The target is succinate dehydrogenase from Rhodobacterales, possibly a single domain of it.

Target sequence: MRRVTLIIASLAALGACSELSAEGDRIARASAKGVVNGVVANQFPGMNVAPITDCIIDNAAISEVYMIAEAAVVGPTPATSQLILDIAQRPATVECAANTALDSVLLGVR

Starting nanobody, numbered sequentially along its chain: QVQLVESGGGLVQAGGSLRLSCAASGFTSDILSVHWYRQAPGKEREWVAAIFTILGITHYADSVKGRFTISRDNAKNTVYLQMNSLKPEDTAVYYCNVVTVDEDGNFDDYWGQGTQVTVSA

Here is the predicted structure of the unmutated complex.
Amino acid sequence: MRRVTLIIASLAALGACSELSAEGDRIARASAKGVVNGVVANQFPGMNVAPITDCIIDNAAISEVYMIAEAAVVGPTPATSQLILDIAQRPATVECAANTALDSVLLGVR
Amino acid sequence: QVQLVESGGGLVQAGGSLRLSCAASGFTSDILSVHWYRQAPGKEREWVAAIFTILGITHYADSVKGRFTISRDNAKNTVYLQMNSLKPEDTAVYYCNVVTVDEDGNFDDYWGQGTQVTVSA
């Protein structure tokens, strides 16, 4: 049985922004990046997936980032992979990935 | 450089309590989680409990749920395992496992040397 046992009330009401720290967000984003890298790399072996990962994290809601980050510790589930794919398909994520590819071509000419 | 120091093990009668400590120092990457594992003689190492630094979320194996509590003292960078209502089947070497993450999303883990817990009938 794996369950999130920290109820918002038990940690000084996590429903307020004052309960989240920049350190917690940084750790969560770094951890989520690691999980997304693993999931995306399985889909595209041999490709540099870091730009796609950054786009996915940048276009995820903070609650989604924390959910993905938890998978680094408890292990990814099919729900984790589906969430990552859902975020990847958002128009903002697709635009981010397309712009990153375009920037790579234009900056590389430099 | 990285040091994990476990303490608090010992001999206790069934029904008793012990508090294990894991003191972490020398880490340059962020600590994502701290886990306790245990290994009884002749058995595979089994996971016991975990605490995420993110929101202090905790998880427990079914065999210890309701009896063990994992907690963290951020000021001392120390994680505890409070073990209550101990049973002879809790007899094992208990290991602290620290998981880190860097800016690029690379995970590493570190293990302590273990502390013996013996619960007599």

Every structure and outcome here is a computed prediction, and none has been checked by experiment.

Is the nanobody a worse binder after L32I/G105N than the starting design is? Yes, it is predicted to bind worse. The binder's L32, in CDR1, rests against the target's S31 and V73, while its G105, in CDR3, only grazes the target's A30, K33 and G34. The variant has no reliable modelled placement on the target. Moving the leucine's branch point or losing the glycine's flexibility could be responsible, but this pair cannot separate the two.

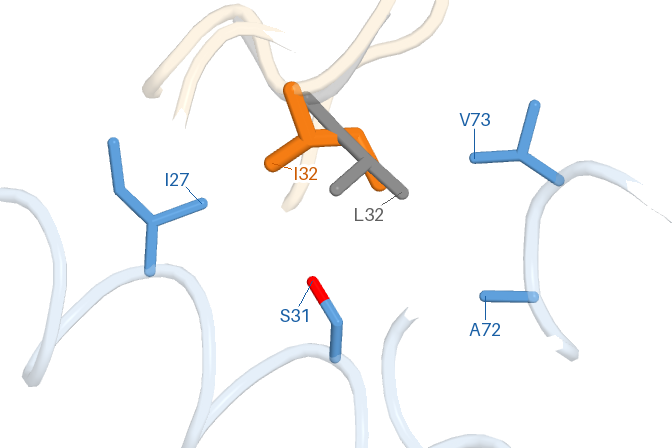
L32I is laid onto the earlier pose near target I27, S31, A72 and V73, with the old side chain gray, the new one orange and target residues blue. Here and below, any dashes link polar atoms that lie close in one sampled model; only those that persist from model to model count as bonds in the text.

Would S33F strengthen how the binder grips the target? No, the predicted grip weakens. The binder's S33, also in CDR1, touches the target's V73, and with phenylalanine there the complex can no longer be modelled with confidence. An aromatic ring suits valine chemically, so the likelier problem is that it needs far more room than serine.

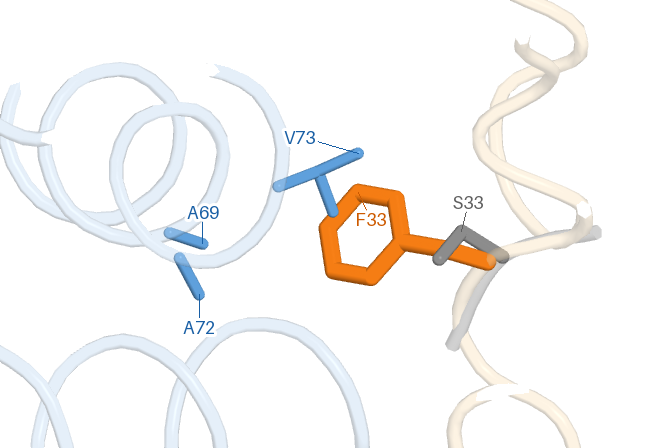
S33F is overlaid on the earlier pose beside target A69, A72 and V73.

Is my colleague right that the F107P variant binds more poorly than the starting design? Yes, the prediction agrees. The binder's F107, in CDR3, lies across the target's S31, G34 and A72, small helical residues that leave space for a broad ring. Proline offers less surface and constrains the loop's backbone, which may be why no dependable binding position emerges.

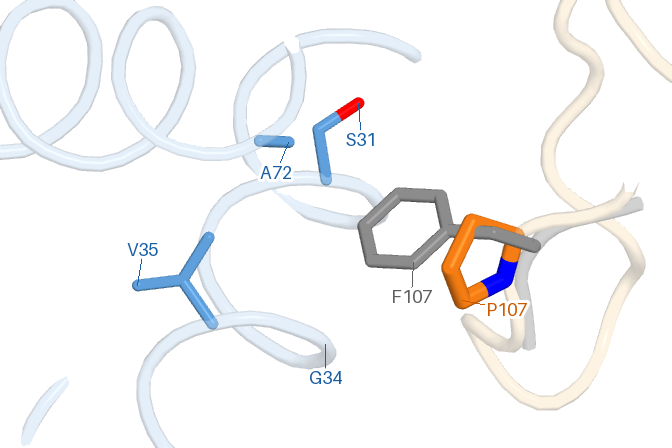
F107P is laid onto the earlier pose near target S31, G34, V35 and A72.

Is V101L a gain-of-affinity mutation? No, it reduces predicted affinity. The binder's V101, in CDR3, meets the target's A30, a small nonpolar contact. Leucine keeps that character but reaches farther and branches differently. The variant's placement is uncertain, suggesting that the compact shape of valine matters here.

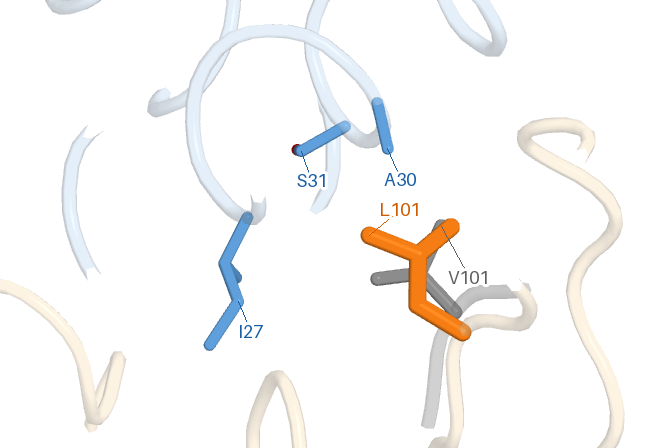
V101L is shown with target I27, A30 and S31.

In what direction, if any, would D102I move binding? Downward, by prediction. The binder's D102, in CDR3, only brushes the target's A30, and the isoleucine variant yields no trustworthy complex. So faint a contact does not explain the loss. The aspartate may instead help shape the loop or favor a position facing water.

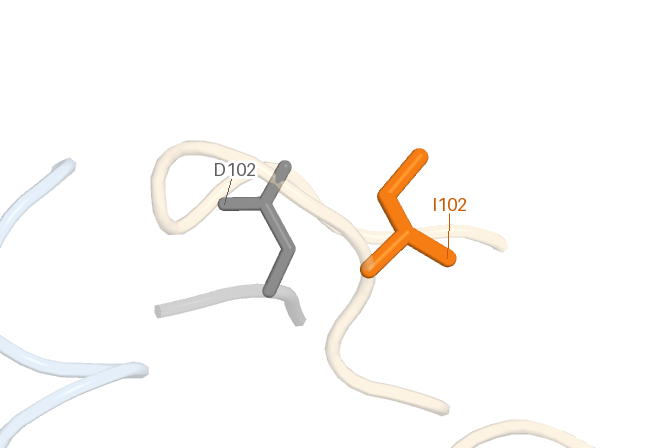
D102I is shown with no target residue close enough to draw.

Will the target be bound less tightly after D102Y? Yes, it is expected to be held less tightly. Tyrosine replaces the same marginal contact with the target's A30, and again no convincing arrangement results. Both replacements remove a negative charge and add bulk, so the loop may prefer a small charged residue, though the contacts cannot establish that.

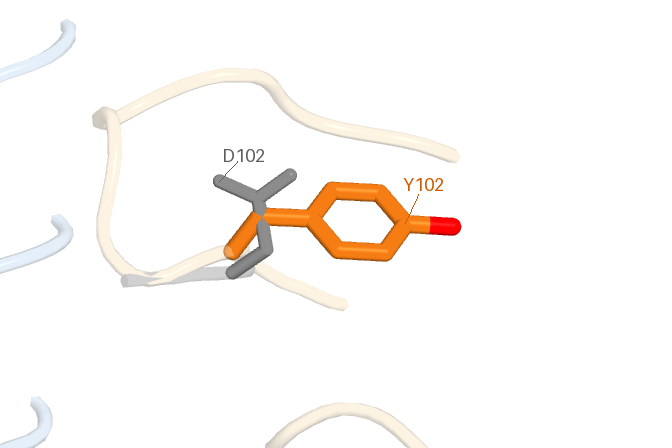
D102Y is shown with no target residue near enough to appear.

Is the nanobody a worse binder after F107L than the starting design is? Yes, its computed binding is worse. Leucine preserves the nonpolar character of the binder's F107 but lacks the flat face that covers the target's S31, G34 and A72. The binding position becomes uncertain, so hydrophobicity alone seems insufficient on this patch.

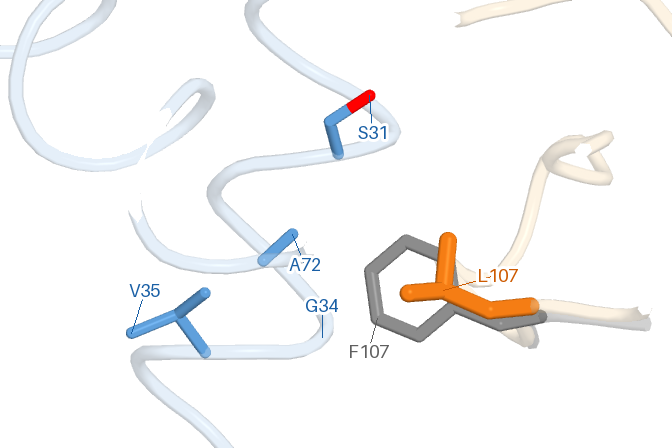
F107L is shown beside target S31, G34, V35 and A72.

Would F107S strengthen the grip on the target? No, it weakens the modelled grip. Serine is short and polar, and could cover little of the target's S31, G34 and A72. This variant also lacks a reliable placement. Together with proline and leucine, it suggests that the size and shape of phenylalanine help seat CDR3.

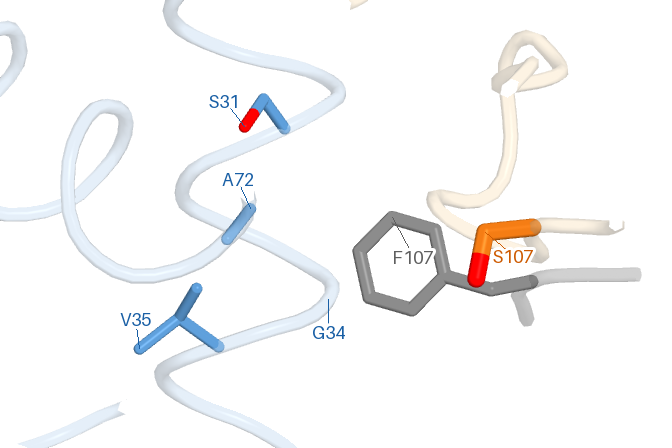
F107S is shown with target S31, G34, V35 and A72.

Is it true, as my colleague thinks, that L32W binds more poorly than the starting design? Yes, it is predicted to. The binder's L32 bridges two helical stretches of the target by touching S31 and V73. Tryptophan's rigid double ring is probably too large for that space, and the variant cannot be positioned with confidence.

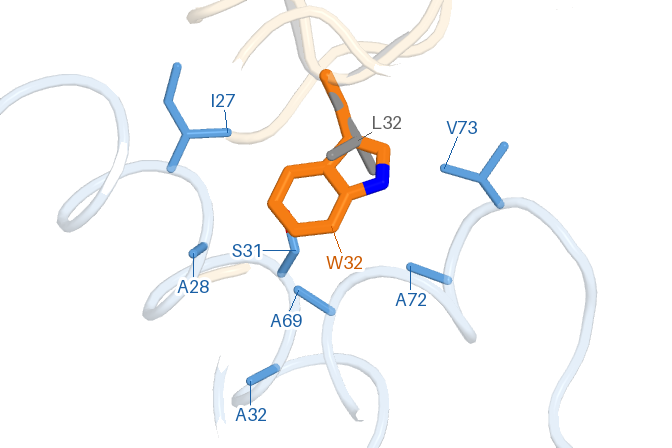
L32W is overlaid on the earlier pose among target I27, S31, A72, V73 and their neighbors.

Does L32I/G105S bring a gain in affinity? No, predicted affinity falls. The binder again gives up the leucine against the target's S31 and V73, while the glycine skimming A30, K33 and G34 gains a small polar side chain. No dependable complex results. L32I is common to this variant and the earlier double mutant, but neither isolates it. The starting design remains the best design so far.

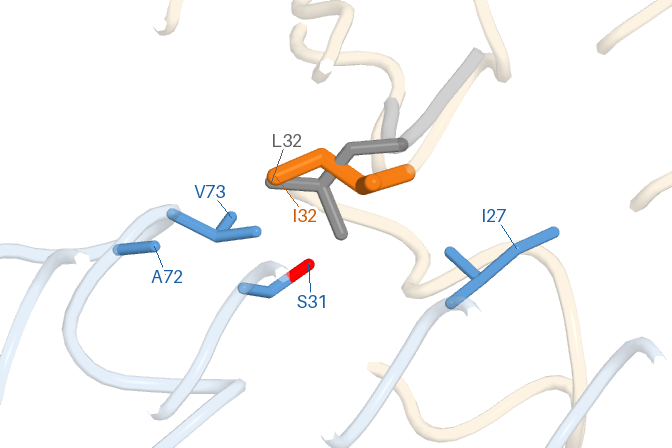
L32I is shown near target I27, S31, A72 and V73.

Which way, if at all, would F52I move binding? Upward, according to the prediction. The binder's F52, in CDR2, sits against the target's E70 and V73, and isoleucine keeps both contacts. The contacts alone therefore do not explain the gain, although a smaller nonpolar side chain may fit more comfortably beside the helix. F52I is carried forward in the best design so far.

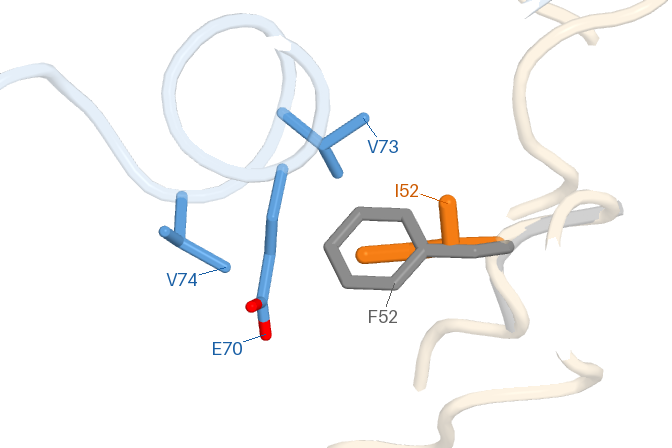
F52I is shown beside target E70, V73 and V74.

Will the target be bound less tightly after L55R? No, it is predicted to be bound far more tightly. The binder's L55, in CDR2, leans on the target's Y66. Arginine keeps that contact and adds a salt bridge to the target's E70. Its long hydrocarbon stem can lie against an aromatic ring while its positive tip pairs with a carboxylate, which plausibly accounts for the gain.

Nearby, the binder's I54 trades contact with the target's G24 for A69. The binder's I57 stops touching the target's E70, and its H59 loses a hydrogen bond to that glutamate. The new pairing apparently outweighs these losses, and F52I/L55R becomes the best design so far.

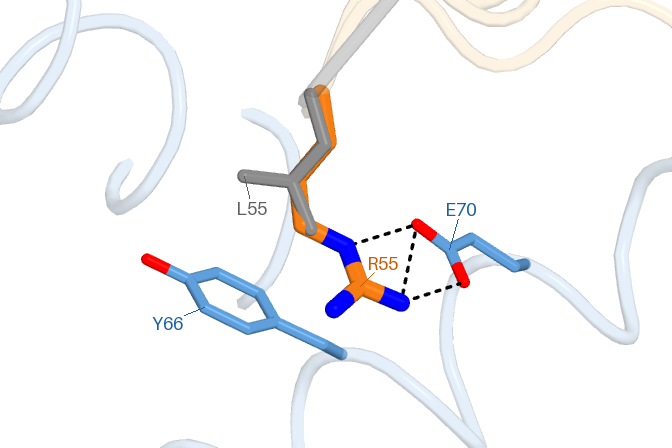
L55R is shown with target Y66 and E70.

Is the nanobody a worse binder after L32M than the best design so far is? Yes, it is predicted to bind far worse. Methionine keeps the leucine's contacts with the target's S31 and V73 and also reaches A72, while the binder's I54 shifts from the target's A69 back to G24. These contacts do not account for so large a drop. A flexible, unbranched chain may fill the space less snugly, and touching an additional residue need not mean a better fit.

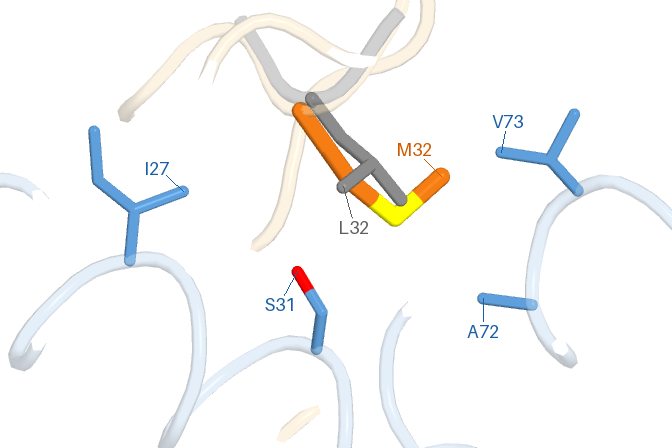
L32M is shown among target I27, S31, A72 and V73.

Would L32I on its own strengthen the grip? No, the computed grip is weaker than that of the best design so far. Isoleucine still touches the target's V73 but loses S31. In CDR2, the binder's I52 also loses the target's E70, and its I54 loses A69. Leucine and isoleucine have the same atoms, so the site appears sensitive to where the side chain branches, with effects that reach the neighboring loop.

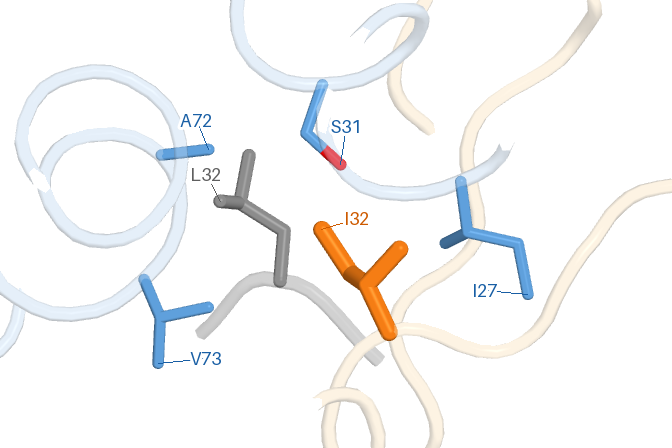
L32I is shown with target I27, S31, A72 and V73.

Is my colleague right that I52Y/G105D binds more poorly than the best design so far? Yes, it is predicted to bind far more poorly. Tyrosine puts a ring back where the binder's I52 meets the target's E70 and V73, and aspartate adds a charge where its G105 grazes the target's A30, K33 and G34. No reliable placement remains. Crowding at 52 would agree with the earlier gain from F52I, but losing the glycine could matter as much, and the nearby lysine evidently does not rescue the pair.

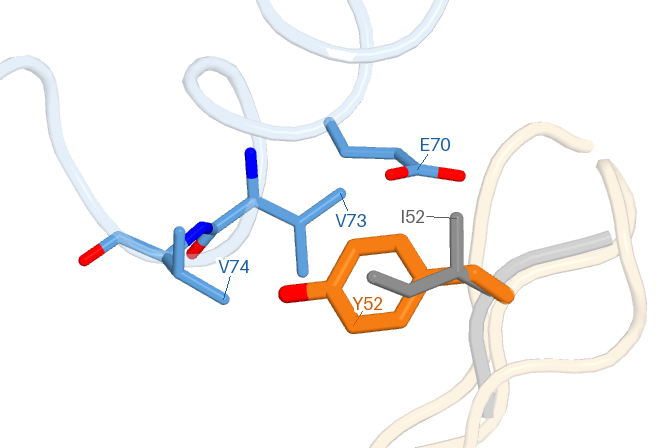
I52Y is laid onto the earlier pose near target E70, V73 and V74.

Is I52G/H59W a gain-of-affinity change? Yes, predicted affinity improves. Glycine gives up the isoleucine's contacts with the target's E70 and V73 and makes no steady ones of its own. Also in CDR2, the binder's H59 touches only the target's V74, whereas W59 spreads over E70, V73 and V74. The binder's H35 gains a contact with the target's V73, while its I54 loses A69.

Removing the side chain at 52 may make room for the broad tryptophan ring to take over that surface. Neither mutation is tried alone, so the credit belongs to the pair, and both are carried forward.

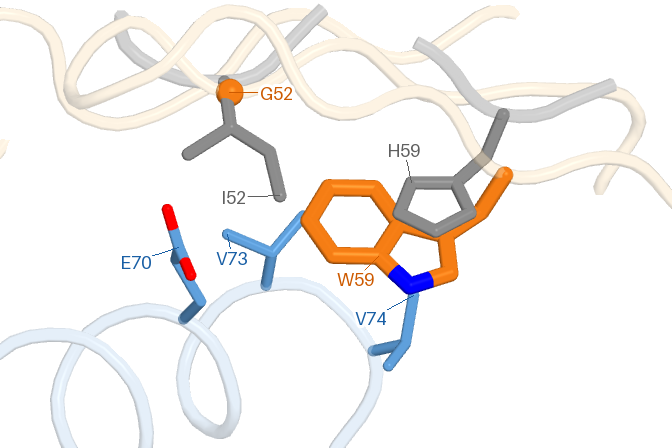
H59W and I52G are shown with target E70, V73 and V74.

The best design overall is F52G/L55R/H59W relative to the start. It is predicted to bind far better than the starting nanobody, with a confidently modelled interface.

Final sequence: QVQLVESGGGLVQAGGSLRLSCAASGFTSDILSVHWYRQAPGKEREWVAAIGTIRGITWYADSVKGRFTISRDNAKNTVYLQMNSLKPEDTAVYYCNVVTVDEDGNFDDYWGQGTQVTVSA

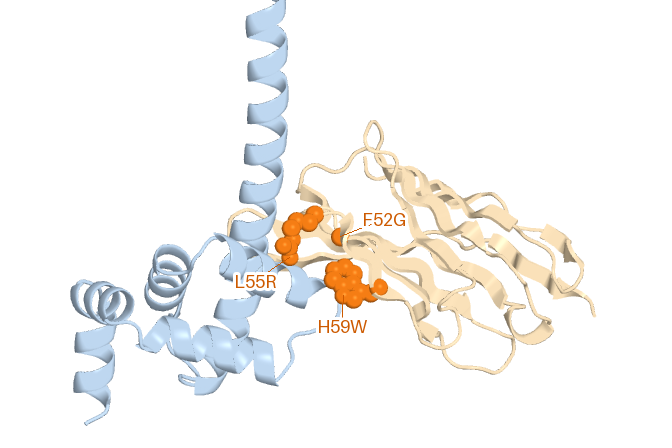
The final complex shows the target in pale blue and the binder in pale orange, with side chains that differ from the start as orange spheres.

What does this target want from a binder? The predictions favor close nonpolar packing across two helical stretches, supported by complementary charges. The target's V73 is central, contacted by the binder's L32, S33, H35 and W59. In CDR2, they favor an arginine at 55 that lies on the target's Y66 and pairs with E70, and a broad ring at 59 together with glycine at 52. The binder's I54 supplies nonpolar contact with the target's I27, A28 and Y66.

In CDR1, the predictions favor leucine at 32 and a small residue at 33, while the binder's D30, never varied, forms a salt bridge with the target's R26. In CDR3, they favor compact V101 against the target's A30 and aromatic F107 over S31, G34 and A72. The binder's E103 adds a backbone hydrogen bond with the target's K33.

The predictions disfavor reshaping the binder's L32, enlarging S33 or V101, removing the F107 ring, and putting bulky uncharged residues in place of D102. Keeping G105 and avoiding a ring at 52 are cautious choices, since G105 replacements and I52Y appear only alongside other mutations.